# Tuning a nanobody against a Lichenihabitans response regulator

The target is a response regulator from Lichenihabitans, or possibly one domain of it.

Target sequence: MDVRPTILVVDDEILLAEVACDIIDSAGMKAVFRRSIADALSYMAEHADNTVALFTDINLTSPMSGIELAVYVAEEWPHVAICVTSGISLDRPTRIPDKASFLTKPWRHEDILVFAETACGQPKAAG

Starting nanobody, numbered sequentially along the chain: QVQLQESGGGLVQPGGSLRLSCSASGSSIGIAIAGWYRQALGKQRELVANITRRGTTDYIDSVKGRFTISRDNAKNMVYLQMNSLKPEDTAVYFCNAFILPPSEGKKVKEYWGQGTQVTVSS

Structure prediction before any mutation:
């Protein structure tokens, strides 16, 4: 069984989500991809203890958005780091949890790496 | 089988009030996230309000201060209190919910009600 800390990626754009997952895997973490709020919630209901972060798009297949997913996850699993991403909004939405970060698409590889490493509490070398 | 059923719609004068109810039947399972959506004739379905299991709410700007979403977790009920109704609130209102499964290993599913008509006529 893969015991690496897990980052749950939620996006309905398969190719972009696969890029995000590849970056997370290259950083030594496990990426799990889901395309919907229902599937994300199903995953969290079973696997939240090993899930360290949620990386979710705002626009998903349900009329309910990834913001509502982020708020729910923040309330139910406070240990989970949250990043909300959007290809439409240029500004941080006021409705996302205070602890969540916000990334506009297209994001850079290093943006995802920084989020993933921060979520796992990767120690930084002291100077 | 889980089923969502709305009630409480009807015809009301501007400035009036209605309370919509949404019942989730099928077991003692819980509602994770719920919301009310509306669709006016010829328009796309739009969010009105949503509520998390712990009671955090959000509303679209056009209904803030007039509508209140609430829930009764013990009864698996979600409510929308609509005050100061305007003709622009005329629409079919739909309950939406993500339902937690009753047993481990089963999936969270999204459900929609059939809709209830709200008509605000001057």
């Amino acid at each position: 069984m893969d015991v690496r800390p897990t980052i749950l990626v939620v996006d309905d754009e398969i190719l972009l989500a696969e890029v995000a997952c590849d970056i997370i895997d290259s950083a030594g973490m496990k990426a799990v991809f889901r395309r919907s709020i229902a599937d994300a919630l199903s995953y969290m209901a079973e696997h939240a203890d090993n899930t360290v972060a949620l990386f979710t798009d705002i626009n998903l297949t349900s009329p309910m958005s990834g913001i509502e997913l982020a708020v729910y996850v923040a309330e139910e699993w406070p240990h989970v780091a949250i990043c909300v991403t959007s290809g439409i909004s240029l500004d941080r939405p006021t409705r996302i949890p205070d602890k969540a970060s916000f990334l506009t698409k297209p994001w850079r590889h290093e943006d995802i790496l920084v989020f993933a490493e921060t979520a796992c509490g990767q120690p930084k070398a002291a100077g | 089988q889980v089923q969502l059923q709305e009630s409480g719609g009807g015809l009301v004068q501007p400035g009036g009030s209605l309370r919509l109810s949404c019942s989730a039947s099928g077991s003692s399972i819980g509602i994770a996230i719920a919301g009310w959506y509306r669709q006016a004739l010829g328009k796309q379905r739009e969010l009105v309000a949503n509520i998390t299991r712990r009671g955090t709410t959000d509303y679209i700007d056009s209904v803030k201060g007039r509508f209140t979403i609430s829930r009764d977790n013990a009864k698996n009920m979600v409510y929308l209190q609509m005050n100061s109704l305007k003709p622009e609130d005329t629409a079919v209102y739909f309950c939406n919910a993500f339902i937690l499964p009753p047993s481990e290993g089963k999936k969270v599913k999204e459900y929609w009600g059939q809709g209830t008509q709200v008509t605000v006529s001057s």

All structures and binding effects described here are computed, and none has been measured.

## CDR2 and the target's acidic helix

The first variant makes the edits R53F, T56V and G105L in the starting nanobody, which serves as the parent. The binder's Arg53 forms a salt bridge with target Glu76, its Thr56 rests against target Val71 and hydrogen-bonds to Glu75, and its Gly105 grazes target Glu46. The edits are predicted to destabilize the complex severely. No reliable binding pose emerges, possibly because two polar partners of the target's glutamates become hydrophobic at once.

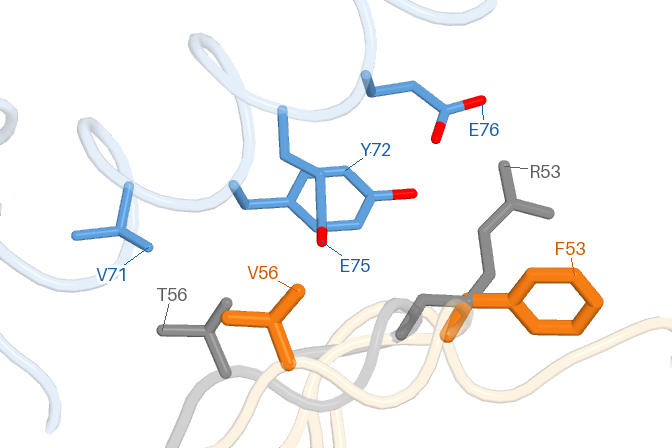
T56V and R53F are shown with old side chains in gray, new ones in orange, and target Val71, Tyr72, Glu75 and Glu76 in blue. In every panel, a dashed line is a polar contact in that particular model; the description keeps to bonds found in a majority of the models.

R53Y, R54N and K107H replace three positive charges on the same parent. Both arginines pair with target Glu76, Arg54 also lies against target Glu75 and hydrogen-bonds to its backbone, and Lys107 contacts target Ser42. This variant ranks worse. The replacements only brush those partners, and the lost salt bridges probably outweigh new contacts from binder Tyr37 to target Met64 and from binder Lys106 to target Glu46.

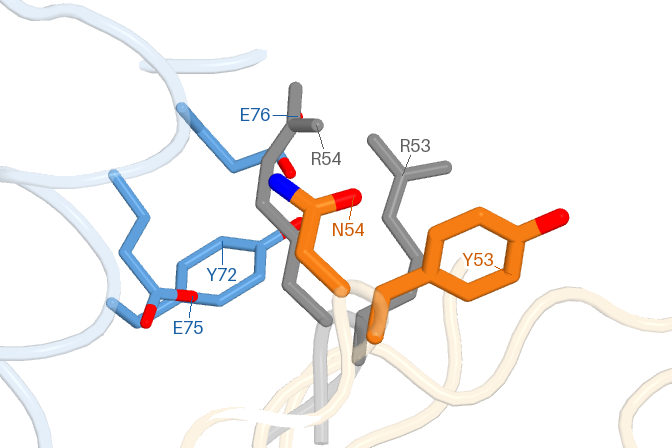
R54N and R53Y appear beside target Tyr72, Glu75 and Glu76.

The next variant combines A32Q, I33K, R54Y and E104R. In CDR1, Ala32 and Ile33 sit against target Tyr72, with Ile33 also reaching Met64. Binder Arg54 engages target Glu75 and Glu76, while binder Glu104 has no steady partner. The combination is predicted to be very harmful. It cannot be placed confidently, and one plausible cause is the cost of burying a lysine's charge against a hydrophobic surface.

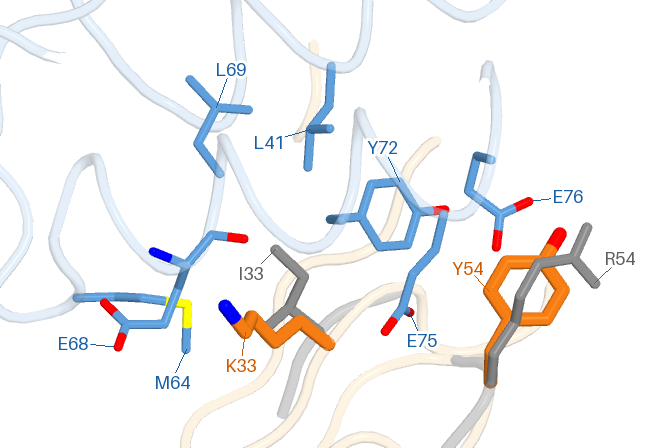
I33K and R54Y are overlaid on the parent's pose near target Met64, Tyr72, Glu75 and Glu76.

## The target's Arg95 and hydrophobic patch

A32L, D58Y and L100I alter one residue in each CDR. Binder Ala32 contacts target Tyr72, which binder Leu100 only skims. Binder Asp58 forms a salt bridge with target Arg95 but lies close to the like charge of target Glu68. These edits are predicted to stabilize the complex, and the variant becomes the parent.

Leu32 now spans target Leu41 and Tyr72, Tyr58 lies against target Arg95, and Ile100 makes no lasting contact. Binder Lys106 also gains contacts with target Ala45 and Glu46. An aromatic ring can stack on arginine without repelling a nearby glutamate, which may explain the gain together with leucine's longer reach, although neither edit is tested alone.

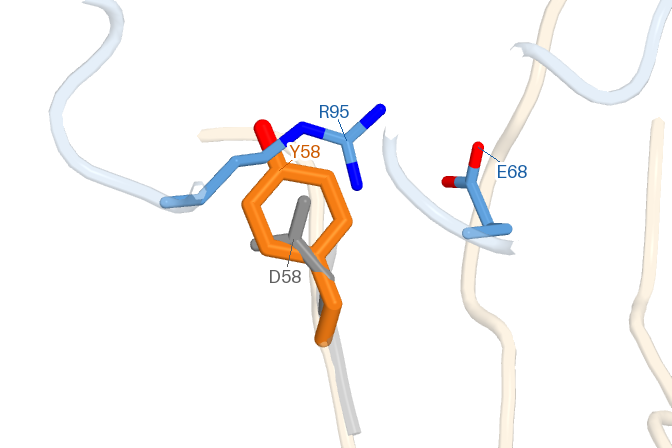
D58Y is shown with target Glu68 and Arg95.

R54G, F98L, S103G and K106N each shorten a side chain. Binder Arg54 engages target Glu75 and Glu76, and binder Phe98 covers target Ile37, Ala38, Leu41 and Met64. Farther along CDR3, Ser103 has no steady contact, while Lys106 touches target Ala45 and Glu46 and hydrogen-bonds to the Ala45 backbone. The variant ranks better, and all four edits pass into the new parent.

Gly54 scarcely reaches target Glu75, Leu98 keeps the patch except for Leu41, and Asn106 stays against Ala45. Binder Thr52 gains target Tyr72, but binder Ile33 and Tyr37 lose interactions with target Met64, and binder Asn50 sits less closely against target Glu68. These changes, mostly losses, do not explain the improvement, but they suggest that the Arg54 salt bridge is dispensable here.

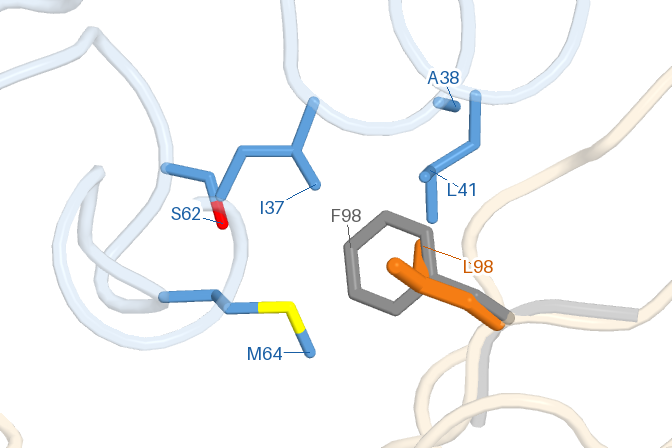
F98L is shown among target Ile37, Ala38, Leu41, Ser62 and Met64.

## CDR1 and the surface around target Tyr72

L32Y, N96I and K107L come next. Binder Leu32 bridges target Leu41 and Tyr72, while Asn96 and Lys107 in CDR3 lightly touch target Met64 and Ser42, respectively. The variant ranks far worse and has no dependable pose. Tyrosine may fit poorly where leucine sits, though the CDR3 edits could also be responsible.

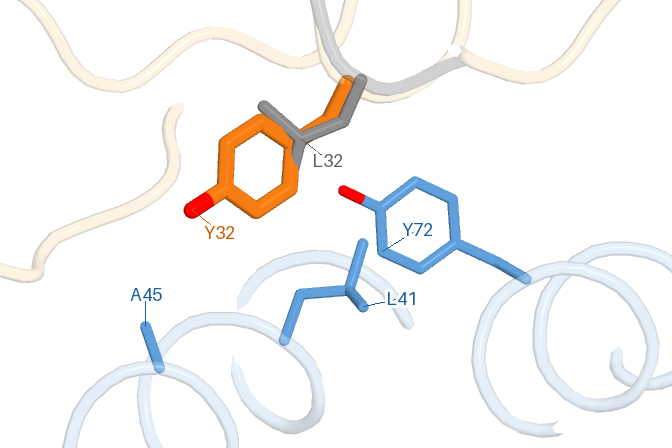
L32Y appears with target Leu41, Ala45 and Tyr72.

G30A, T57A and G103S change binder residues that make no steady contact with the target. The edits are predicted to be harmless but bring no benefit, so the parent is kept. The new side chains also stay out of contact. Binder Ile33, Asn50 and Thr52 settle against target Met64, Glu68 and Glu75, respectively, a reminder that extra contacts need not improve a design.

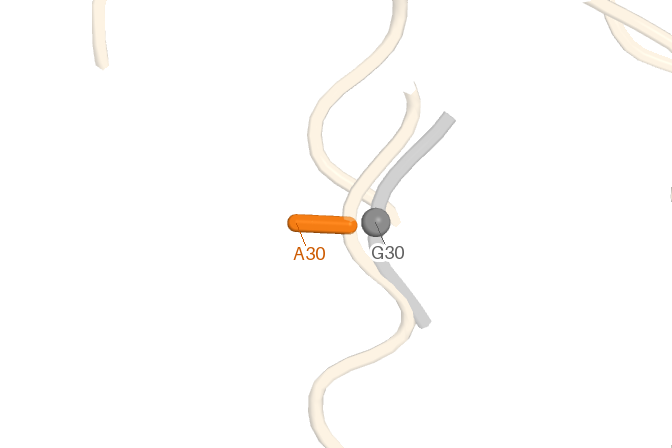
G30A is shown with no target residue near enough to draw.

Another variant carries L32I, N50K and T56I. In the parent, Leu32 lies on target Leu41 and Tyr72, Asn50 hydrogen-bonds to target Glu68, and Thr56 does the same to target Glu75. The set is predicted to destabilize the complex greatly, leaving its geometry uncertain. Isoleucine lacks threonine's hydroxyl, and lysine, although opposite in charge to glutamate, may be too long to replace asparagine.

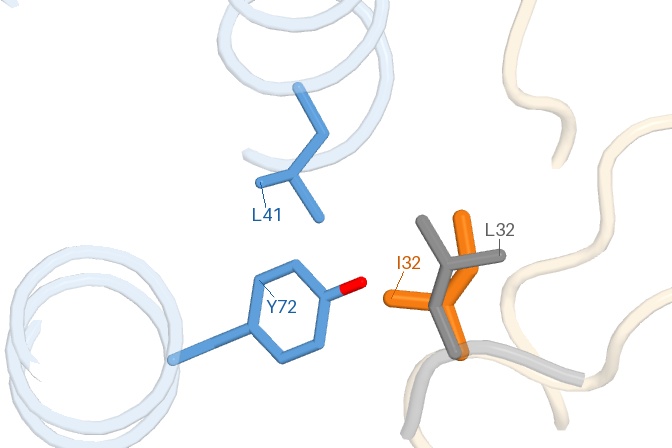
L32I is shown beside target Leu41 and Tyr72.

L32Y and I33W put aromatic rings into CDR1, accompanied by K109L in CDR3. Both old CDR1 residues contact target Tyr72, Leu32 also meets target Leu41, and Lys109 grazes target Ala38. The change is predicted to be strongly harmful. With no trustworthy pose to inspect, crowding by the two large rings remains only a possible explanation.

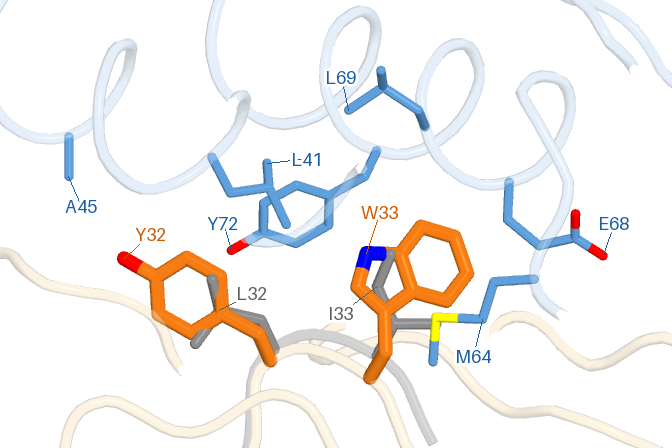
I33W and L32Y are drawn near target Leu41, Met64, Leu69 and Tyr72.

## Around target Glu68, Met64 and Ser62

N50D, R53L and Y58E all fall in CDR2. There, Asn50 hydrogen-bonds to target Glu68, Arg53 hydrogen-bonds to target Tyr72 and pairs with Glu76, and Tyr58 leans on target Arg95. The variant ranks far worse than the parent. Asp50 presses a negative charge against target Glu68, while Leu53 loses the salt bridge and Glu58 hardly reaches target Arg95. Making this loop more negative probably sets it against an already acidic helix.

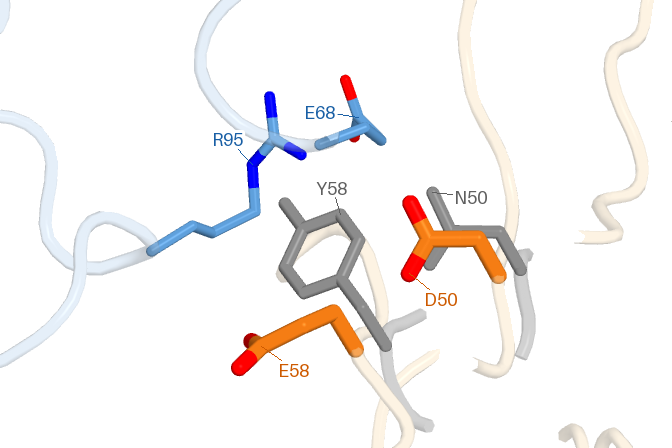
N50D and Y58E are shown with target Glu68 and Arg95.

I33T, Y58F and N96L act on binder residues that contact target Tyr72, Arg95 and, faintly, Met64, respectively. Together they are predicted to be very harmful. Yet Thr33 touches target Met64 and Tyr72, Phe58 stays on Arg95, and Leu96 gains firmer contact with Met64. Binder Asn50 lies against target Glu68 but loses its hydrogen bond. That loss, or the missing tyrosine hydroxyl, may matter, but the contacts give no clear account of so large a drop.

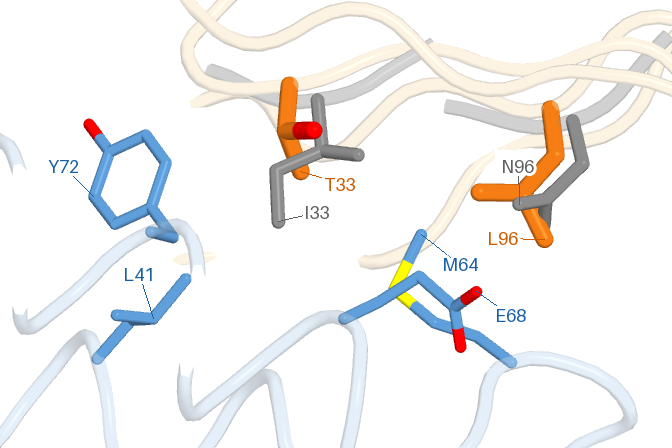
I33T and N96L appear among target Leu41, Met64, Glu68 and Tyr72.

I33V, V108A and E110A trim three binder side chains. Ile33 contacts target Tyr72, Val108 nestles against target Ala38 and Leu41 with a backbone hydrogen bond to Ser42, and Glu110 hydrogen-bonds to target Ser62. The edits are predicted to destabilize the complex sharply, and no convincing pose results. The alanines probably weaken both the hydrophobic and the polar contacts of CDR3, although the smaller residue at 33 may contribute.

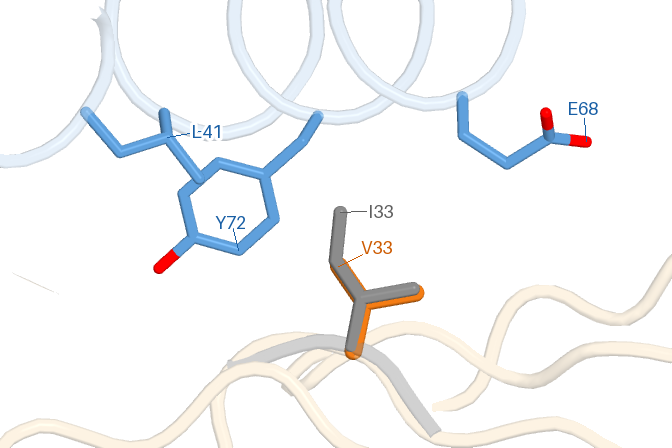
I33V is superimposed on the parent's pose beside target Leu41, Glu68 and Tyr72.

## From target Tyr72 and Arg95 to the CDR3 edge

The following variant contains L32V, I33E and N106V. Binder Leu32 and Ile33 share target Tyr72, Leu32 also reaches target Leu41, and binder Asn106 rests on target Ala45. It ranks far worse, with no reliable placement on the target. A glutamate at binder position 33 would face hydrophobic residues and the nearby target Glu68, an environment likely to disfavor a negative charge.

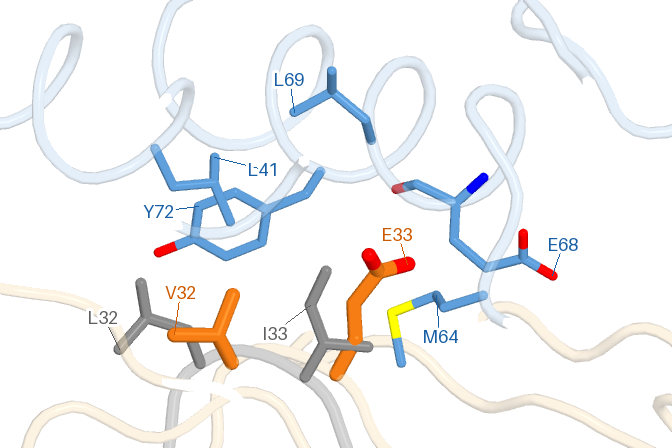
I33E and L32V are shown near target Leu41, Met64, Glu68 and Tyr72.

L32A restores the starting alanine, alongside G54V and Y58R. The parent's Leu32 touches target Leu41 and Tyr72, its Gly54 skims target Glu75, and its Tyr58 lies on target Arg95. The combination is predicted to be highly harmful. Ala32 loses target Leu41, and Arg58 reaches target Ile67 but brings a positive charge beside Arg95. Repulsion and the lost packing plausibly outweigh gains such as Val54 settling against target Glu75.

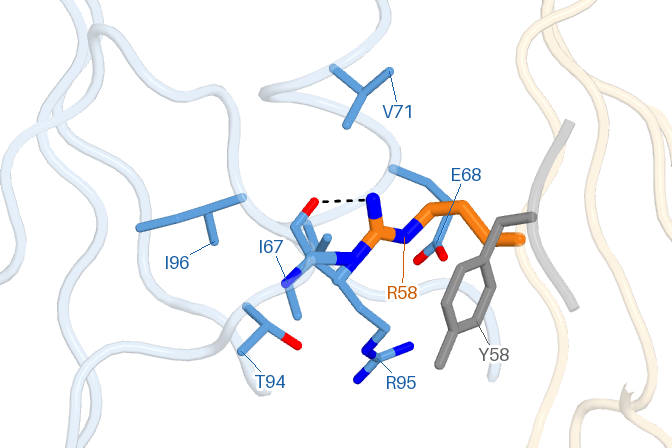
Y58R is drawn with target residues including Ile67, Glu68 and Arg95.

L32F, I33T and Y58H revisit the binder leucine on target Leu41 and Tyr72, the isoleucine on target Tyr72, and the tyrosine on target Arg95. The variant ranks far worse. Its pose is too uncertain to assign a cause, though the new shapes and polarities may spoil the fit at both sites.

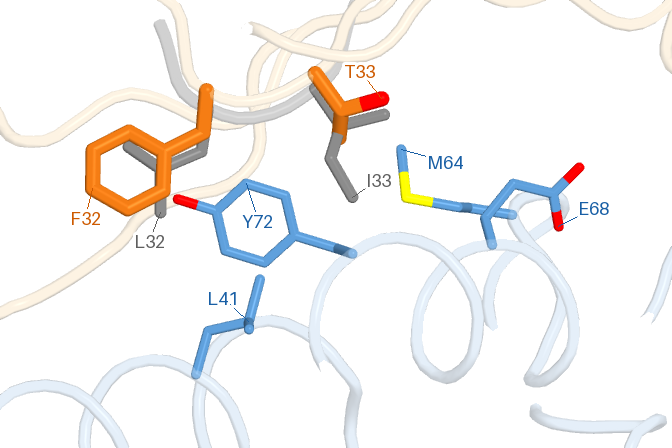
I33T and L32F appear with target Leu41, Met64, Glu68 and Tyr72.

S28D, P101L and K109R change the binder's periphery. Ser28 and Pro101 have no steady target contact, and Lys109 only brushes target Ala38. The edits are predicted to be helpful and are carried forward. Asp28 and Leu101 remain out of contact, and Arg109 touches as lightly as the lysine does. Elsewhere, binder Asn106 trades its contact with target Ala45 for a hydrogen bond to Glu46, and binder Val108 moves against target Ser42. Replacing proline may let CDR3 settle differently, but the three edits cannot be separated.

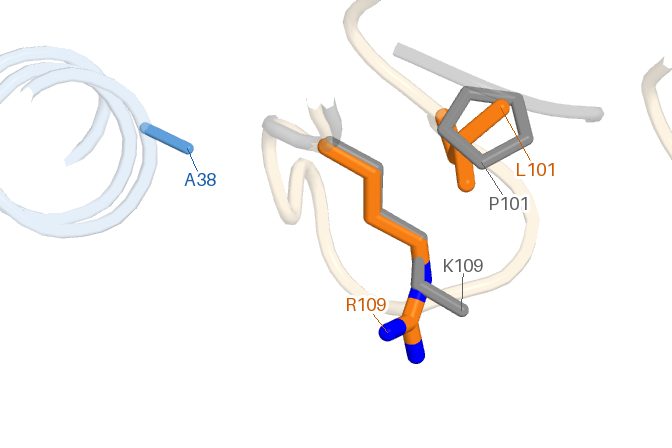
K109R and P101L are shown with target Ala38.

## The whole interface

This last variant is the best overall and ranks far better than the start, with a confidently predicted interface. It carries S28D, A32L, R54G, D58Y, F98L, L100I, P101L, S103G, K106N and K109R.

Final sequence: QVQLQESGGGLVQPGGSLRLSCSASGSDIGILIAGWYRQALGKQRELVANITRGGTTYYIDSVKGRFTISRDNAKNMVYLQMNSLKPEDTAVYFCNALIILPGEGNKVREYWGQGTQVTVSS

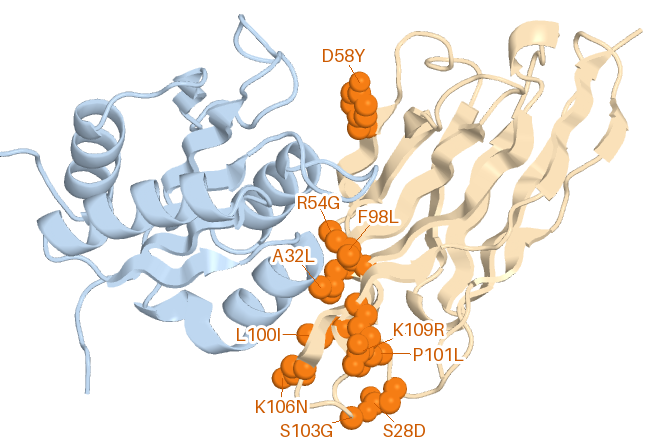
The final complex is shown with the target in pale blue, the binder in pale orange, and side chains that differ from the start as orange spheres.

Because every variant combines several edits, preferences at single positions are inferences. On the target's hydrophobic surface, the predictions favor medium-sized aliphatic side chains: binder Leu32 and Ile33 on target Tyr72, Leu98 on target Ile37, Ala38 and Met64, and Val108 on target Ala38, Leu41 and Ser42. The framework's Tyr37 and Trp112 cover target Pro63.

Along the acidic helix, the predictions favor short, neutral hydrogen-bond donors, with binder Asn50 at target Glu68 and binder Thr52 and Thr56 at target Glu75. Binder Arg53 supplies a positive charge for target Glu76, while position 54 can be glycine. Tyrosine is the preferred residue at binder position 58, facing target Arg95. In CDR3, polar Asn106 and Glu110 hydrogen-bond to target Glu46 and Ser62, respectively.

The predictions disfavor either charge at binder positions 33, 50 and 58, and hydrophobic replacements at 53, 56 and 96. They also argue against trimming Val108 and Glu110 or reshaping the CDR1 pair, since every variant that replaces Leu32 or Ile33, even conservatively, ranks far worse.